Biochemist: The target is a dienelactone hydrolase family protein from Actinomycetes: DCPAAVDGPVALVGYCMGAQLALYTAGTHPDRVAAVAGFHGARLATDLPDSPHLLADRITAEVYFGQAENDSAKELERLEKALSEAGVRHRCEVYPGTQHGYTQADTSAYDEEGDRRHRAAMLDLLSRTFRQQSR

The starting binder is a nanobody, numbered sequentially along its chain: QVQLQESGGGLVQPGGSLRLSCAASGTIIRLVQMGWYRQAPGKERELVASIFDDDDALYAESVEGRFTISRDNVKNTLYLQMNSLKPEDTAMYYCRDKRYDSWGQGTQVTVSS

Co-folded model of the target and the binder:
């Protein structure tokens, strides 16, 4: 082993369209992405052929989503089914009382409890992801 | 260059047991997510069980409590212990290295009275 080498695997965190991109990236680079956390994500499971839920079979990362109550429940259900069938460790939650953008402090969508919950979930995922390595 | 070779399939009566093996080379199975999949005639291939590099495991609902995925890191071999077999478990079973998307050629399991 070379202890001075290298980029180990990474975690990706995404918001809104960034959550779509993070999930997509986990599917196209499974050797590089160890975890994905998405929050009030958009377009996670569409009918288009490049929809990220269609890459679930290639995902090796652990996946967490904290979605707003007004985000698409149908898309979240579709994503969760794809992740389960592909053997992806995941947890998808809807945060009660929130709307899309609940983490954005300078907007009317901001929800302090939702923001705090999302930070806690993100840190929990990162803690599990980067403690699990053994040789 | 990953090579996976399944074995251990066969004909068994309902309620019986089988242990499938998957010998691997070109990958270190301790470091990757490995899985067992199956395909019954006329059906799509489906996940049966998966094991992660931290030994956590996931199972399809249809096999939970009856099947156990495990591995021997010294022999670099993945296992599927299948207990309480049912006719519905009849399928070709495949080993997969999910990191490199490599598949074995499969081993047939037939559960019939």
């Amino acid at each position: 082993d070379c202890p001075a080498a290298v980029d180990g695997p990474v975690a990706l965190v995404g918001y809104c369209m960034g959550a779509q991109l993070a999930l997509y990236t986990a599917g196209t680079h499974p050797d590089r992405v160890a975890a994905v956390a998405g929050f009030h994500g958009a377009r996670l499971a569409t009918d288009l052929p490049d929809s990220p839920h269609l890459l679930a079979d290639r995902i090796t990362a652990e996946v967490y989503f904290g979605q707003a109550e007004n985000d698409s429940a149908k898309e979240l259900e579709r994503l969760e089914k794809a992740l389960s069938e592909a053997g992806v460790r995941h947890r998808c939650e809807v945060y009660p009382g929130t709307q899309h953008g609940y983490t954005q402090a300078d907007t009317s969508a901001y929800d302090e409890e939702g923001d705090r919950r999302h930070r806690a979930a993100m840190l929990d995922l990162l803690s599990r992801t980067f403690r699990q390595q053994s040789r | 260059q990953v090579q996976l070779q399944e074995s251990g399939g066969g004909l068994v009566q309902p309620g019986g047991s089988l242990r499938l093996s998957c010998a691997a080379s070109g990958t270190i199975i301790r470091l990757v997510q490995m899985g067992w999949y199956r395909q019954a005639p006329g059906k799509e291939r489906e996940l049966v069980a998966s094991i992660f590099d931290d030994d956590d495991a996931l199972y399809a609902e249809s096999v939970e409590g009856r099947f156990t995925i495990s591995r021997d890191n010294v022999k670099n071999t993945l296992y599927l212990q299948m207990n309480s077999l049912k006719p519905e478990d009849t399928a070709m079973y495949y080993c997969r290295d999910k990191r490199y998307d490599s598949w074995g050629q499969g081993t047939q399991v037939t559960v019939s009275s």

Structural biologist: All structures and binding outcomes here are computed, and none has been measured.

Biochemist: The binder's Arg30 has no steady contact, while its Asp54 forms a salt bridge with target Arg89. True or false: with Arg30Ser and Asp54Gly, predicted binding falls below the starting design's.

Structural biologist: True, far below. No reliable binding arrangement emerges. Losing the charge pairing with Arg89 is a plausible cause, though the swaps aren't tested separately.

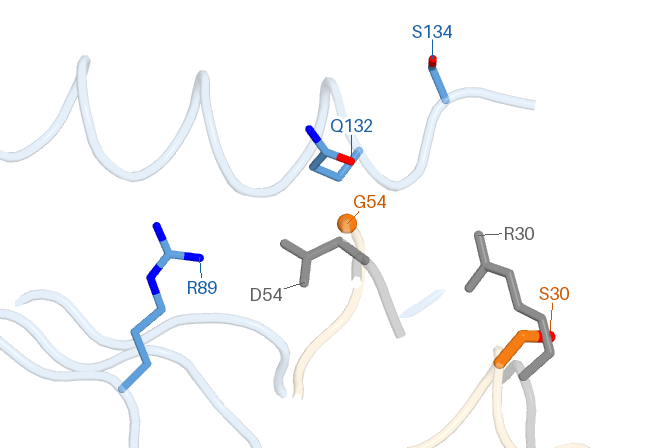
Asp54Gly and Arg30Ser near target Arg89, Gln132 and Ser134, with old side chains gray, new ones orange and target residues blue. The close-ups each come from a single predicted structure, whose polar contacts are dashed; some don't hold up in repeat predictions, and the text doesn't count them.

Biochemist: Binder Asp53 grazes target Gln133, and binder Lys98 hydrogen-bonds to the backbone of target Ile59 and Ala86. Does Asp53Asn with Lys98Gln gain or lose affinity?

Structural biologist: It loses a great deal of predicted affinity, and its placement is uncertain. Shorter, neutral glutamine may not replace lysine's bonds to backbone oxygens.

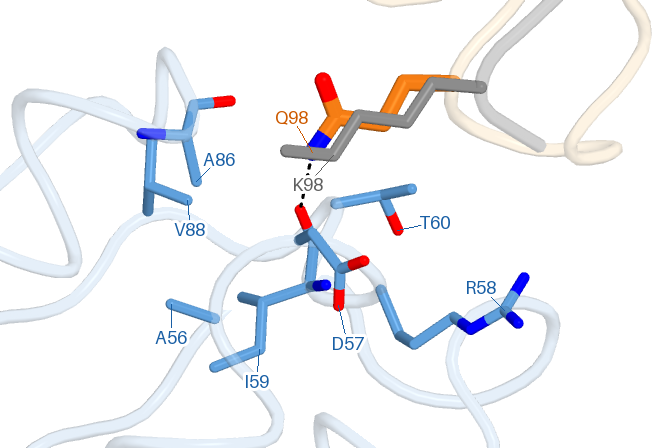
Lys98Gln near target Asp57, Ile59 and Ala86.

Biochemist: Binder Phe52 rests against target Arg89, which also pairs with binder Asp56. Do you estimate that Phe52Tyr with Asp56Leu strengthens, weakens or preserves binding?

Structural biologist: Weakens it greatly, by this estimate, leaving no trustworthy complex. Leucine removes a negative charge, and tyrosine's hydroxyl might crowd the site.

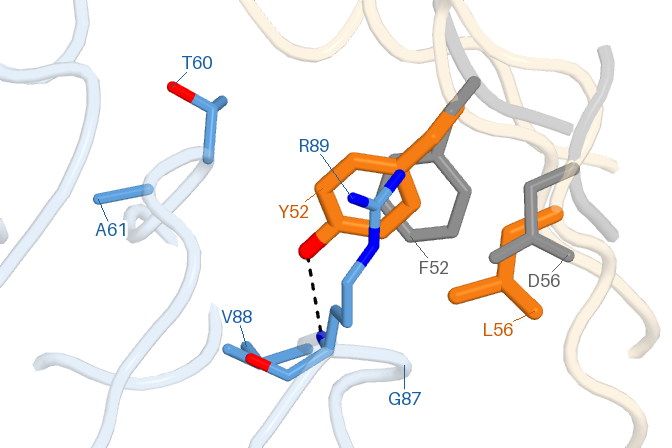
Phe52Tyr and Asp56Leu near target Gly87, Val88 and Arg89.

Biochemist: Binder Gln33 hydrogen-bonds to the backbone of target Gly87. True or false: Gln33His, with Phe52Glu beside Arg89, lowers predicted binding.

Structural biologist: True, sharply, and the nanobody finds no convincing position. Glutamate's charge suits arginine, but may not compensate for losing a flat ring. Histidine could also miss glutamine's hydrogen bond.

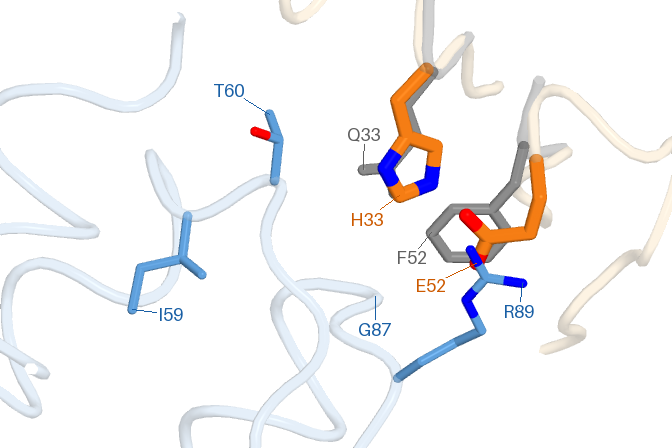
Phe52Glu and Gln33His, laid onto the earlier design's pose, near target Gly87 and Arg89.

Biochemist: Binder Asp53 only brushes the target's Gln133, and binder Ala57 has no lasting contact. Explain whether Asp53Glu with Ala57Thr gains or loses affinity.

Structural biologist: It loses predicted affinity. Neither new residue holds a contact, and binder Asp54 gains a hydrogen bond to target Gln132. The contacts don't explain the decline.

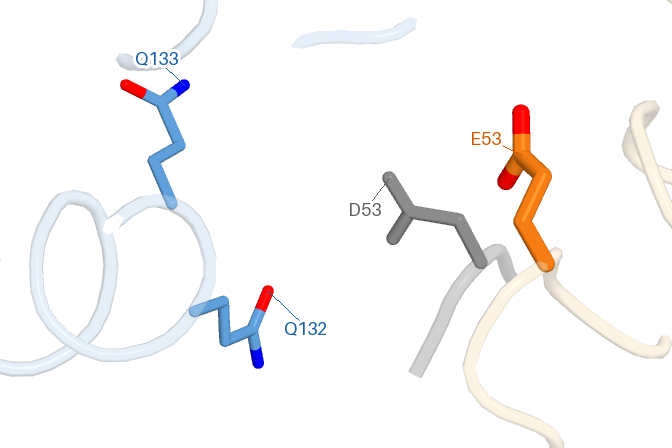
Asp53Glu near target Gln132 and Gln133.

Biochemist: What is your estimate for Asp56Gln with Lys98Asp, replacing a partner of target Arg89 and the lysine that bonds to the target backbone?

Structural biologist: Much weaker predicted binding, with no dependable arrangement. Aspartate cannot donate lysine's hydrogen bonds and may repel target Asp57, while glutamine cannot form a salt bridge.

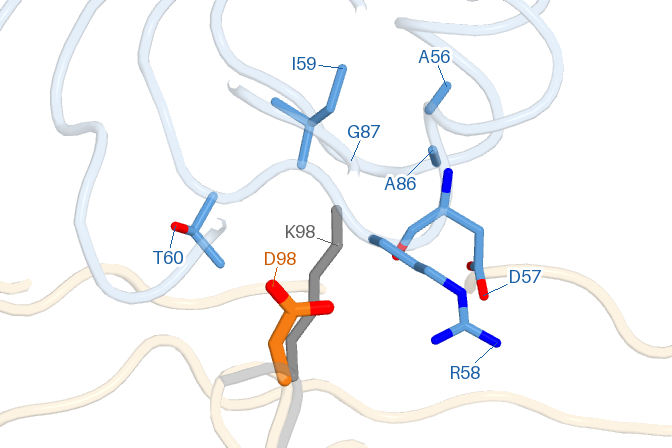
Lys98Asp, laid onto the earlier design's pose, near target Asp57, Ile59 and Ala86.

Biochemist: Binder Leu58 lightly touches target Gly87, Val88 and Arg89, and binder Asp54 pairs with that arginine. True or false: Asp54Thr with Leu58Met lowers predicted binding.

Structural biologist: True, it binds less well in the model. Methionine lies against target Ser84, Gly87 and Val88. Threonine contacts target Gln132 and hydrogen-bonds to Arg89, which may be a poor substitute for the salt bridge.

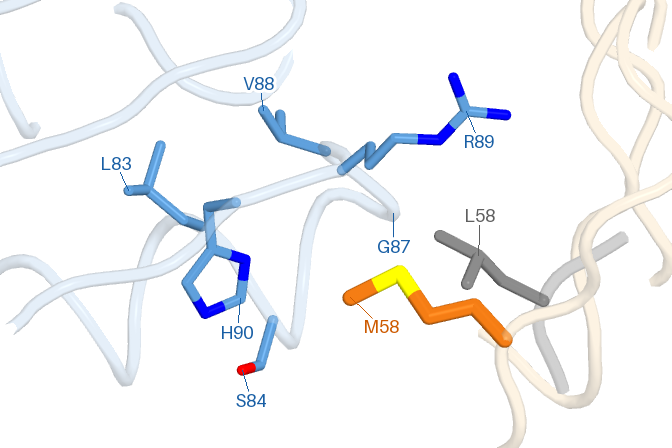
Leu58Met near target Ser84, Gly87 and Val88.

Biochemist: Binder Arg96 grips target Asp57 through a salt bridge and a backbone hydrogen bond. Does Arg96Ala, with Asp54Asn opposite Arg89, gain or lose affinity?

Structural biologist: It loses heavily in the prediction, and no clear complex forms. Both swaps remove charge pairings, so either could be responsible.

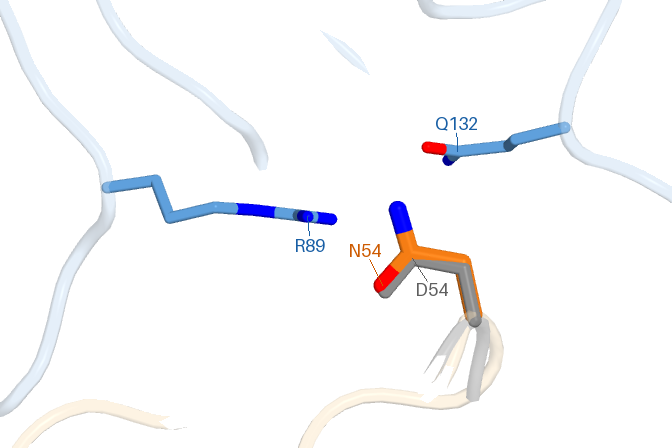
Asp54Asn, laid onto the earlier design's pose, near target Arg89 and Gln132.

Biochemist: Binder Ile29 has no steady contact, and Leu58 skims the target's Gly87 loop. Does Ile29Leu with Leu58Met strengthen, weaken or preserve binding?

Structural biologist: Strengthens it, by this estimate, making this the running best. Leu29 makes no stable contact, while Met58 settles against target Gly87 and Val88. Binder Asp53 gains a salt bridge to Arg89, and binder Gln33 shifts from Gly87 to target Thr60. Flexible methionine may fit this loop better, with its earlier loss reflecting Asp54Thr, but Ile29Leu could contribute too.

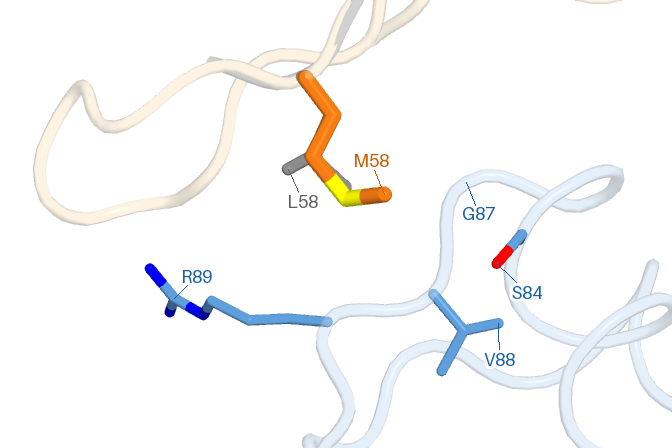
Leu58Met near target Gly87, Val88 and Arg89.

Biochemist: Binder Asp54 still pairs with Arg89, and Arg96 with Asp57, though Arg96 also sits near the target's positive Arg58. True or false: Asp54Glu with Arg96Leu is predicted to bind less well than the running best.

Structural biologist: True, far less well, with no credible placement. Leucine removes the possible repulsion, but the lost hold on Asp57 probably matters more. Glutamate's extra length may also hurt.

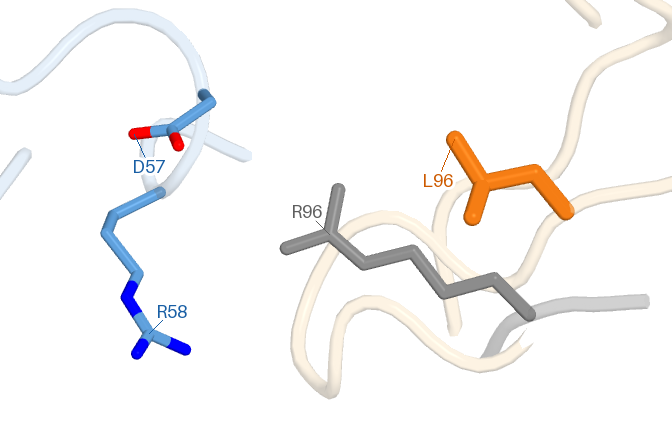
Arg96Leu near target Asp57 and Arg58.

Biochemist: In CDR3, binder Arg99 grazes target Asp31, Arg58 and Thr60, and binder Asp101 grazes Arg58. Does Arg99Leu with Asp101Asn gain or lose affinity?

Structural biologist: It gains predicted affinity and becomes the running best. Leu99 rests on Asp31 and its backbone hydrogen-bonds to Arg58, while Asn101 lies against Arg58. Binder Asp53 loses its salt bridge. Neutral residues may sit more comfortably on this patch of mixed charges.

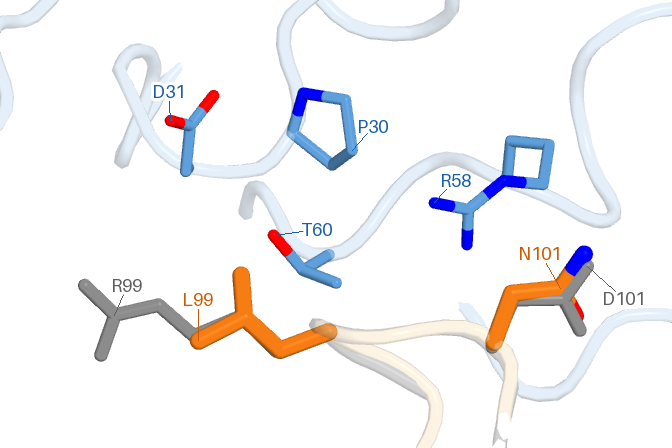
Arg99Leu and Asp101Asn near target Pro30, Asp31, Arg58 and Thr60.

Biochemist: What is your estimate for Arg96Glu with Asn101Asp, replacing the binder residues that hold target Asp57 and lean on target Arg58?

Structural biologist: Predicted binding weakens greatly. Glu96 has no steady partner, and Asp101 hardly reaches Arg58. Binder Lys98 gains contact with Asp57, Leu99 with target Pro30, and Gln33 returns to Gly87. Those shifts apparently cannot offset a lost salt bridge and more negative charge near Asp57.

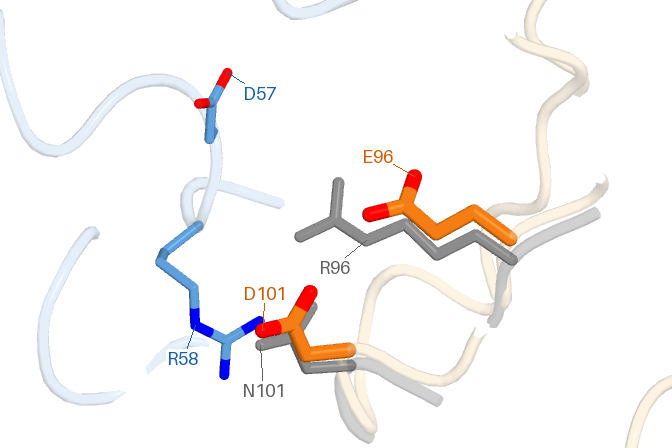
Arg96Glu and Asn101Asp near target Asp57 and Arg58.

Biochemist: Neither Asp55 nor Tyr100 of the binder steadily touches the target. True or false: Asp55Gly with Tyr100His lowers predicted binding.

Structural biologist: False; it is predicted to bind better and becomes the running best. Neither new residue makes a lasting contact. Binder Gln33 moves from Thr60 to Gly87's backbone, and Met58 loses Val88. Glycine might ease the CDR2 turn, but the contacts offer no clear explanation.

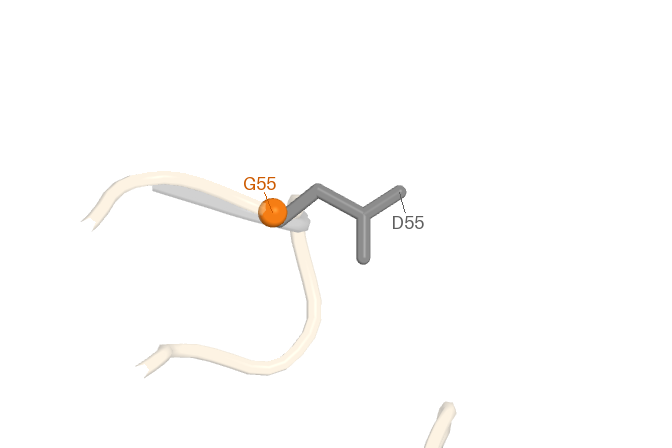
Asp55Gly, with no target residue close enough to be drawn.

Biochemist: Binder Arg30 now brushes target Arg135, and Asn101 rests on Arg58. Does Arg30Ile with Asn101Phe gain or lose affinity?

Structural biologist: It loses much of its predicted affinity. Ile30 has no steady contact, Phe101 covers target Asp57 and Arg58, and binder Gln33 switches to Thr60. A bulky, nonpolar ring may suit those charged residues poorly, although Arg30Ile could share the blame.

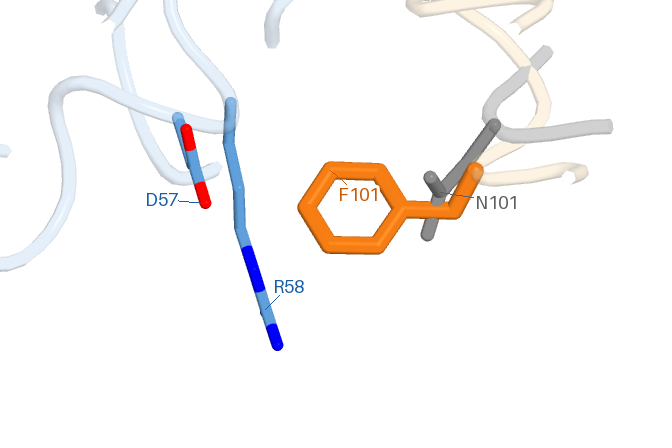
Asn101Phe near target Asp57 and Arg58.

Biochemist: At the binder's contacts with Arg89 and Arg58, does Asp54Glu with Asn101Asp strengthen, weaken or preserve binding?

Structural biologist: Weakens it greatly, by this estimate. Yet Glu54 keeps the salt bridge and Asp101 still meets Arg58, so the contacts leave the cause open. Aspartate at 101 may repel target Asp57, to which it sits close in the starting design.

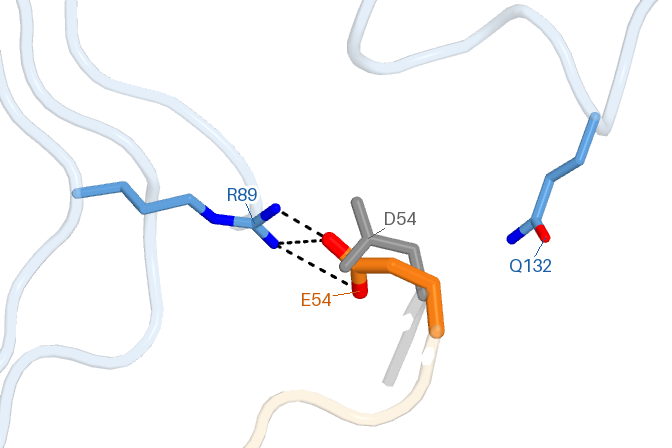
Asp54Glu near target Arg89 and Gln132.

Biochemist: Binder Leu99 lies against target Pro30 and Asp31, and Asn101 against Arg58. True or false: Leu99Asn with Asn101Tyr lowers predicted binding.

Structural biologist: True, it is modelled to bind less well. Asn99 only skims Thr60, while Tyr101 keeps contact with Arg58. Binder Arg96 loses its hydrogen bond to Asp57's backbone, Gln33 shifts to Thr60, and Leu47 meets target Glu85. Losing leucine's nonpolar contact or adding tyrosine's bulk could explain the drop.

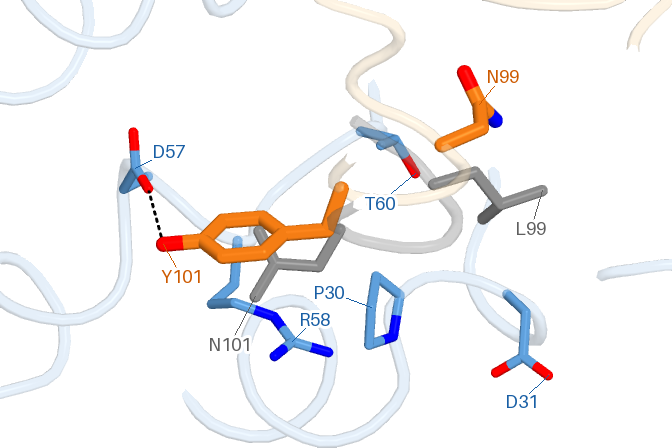
Leu99Asn and Asn101Tyr near target Pro30, Asp31, Asp57 and Arg58.

Biochemist: Which design is best overall?

Structural biologist: The one carrying Ile29Leu, Asp55Gly, Leu58Met, Arg99Leu, Tyr100His and Asp101Asn, with a confidently modelled interface and far better predicted binding than the start: QVQLQESGGGLVQPGGSLRLSCAASGTILRLVQMGWYRQAPGKERELVASIFDDGDAMYAESVEGRFTISRDNVKNTLYLQMNSLKPEDTAMYYCRDKLHNSWGQGTQVTVSS

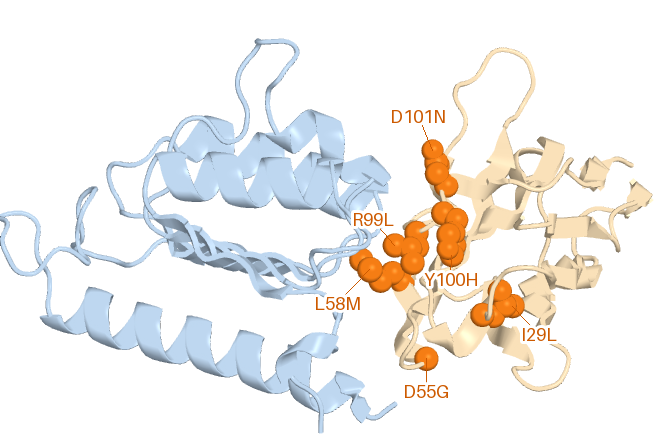
The final complex, with the target pale blue, the binder pale orange and side chains that differ from the start as orange spheres.

Biochemist: What does this target want from a binder?

Structural biologist: The predictions favor surrounding target Arg89 with an aromatic ring at binder position 52, aspartates at 53 and 54, and methionine at 58. They favor hydrogen-bond donors for the target's backbone: Gln33 for Gly87, and Lys98 for Ile59 and Ala86. Binder Arg96 supplies the positive charge for target Asp57, nonpolar Leu99 covers Pro30 and Asp31, and small, neutral Asn101 suits Arg58.

They argue against replacing Asp54, even with glutamate, removing the positive charge at 96 or 98, or putting an acid or aromatic ring at 101. Since all swaps come in pairs, each single-position preference remains an inference.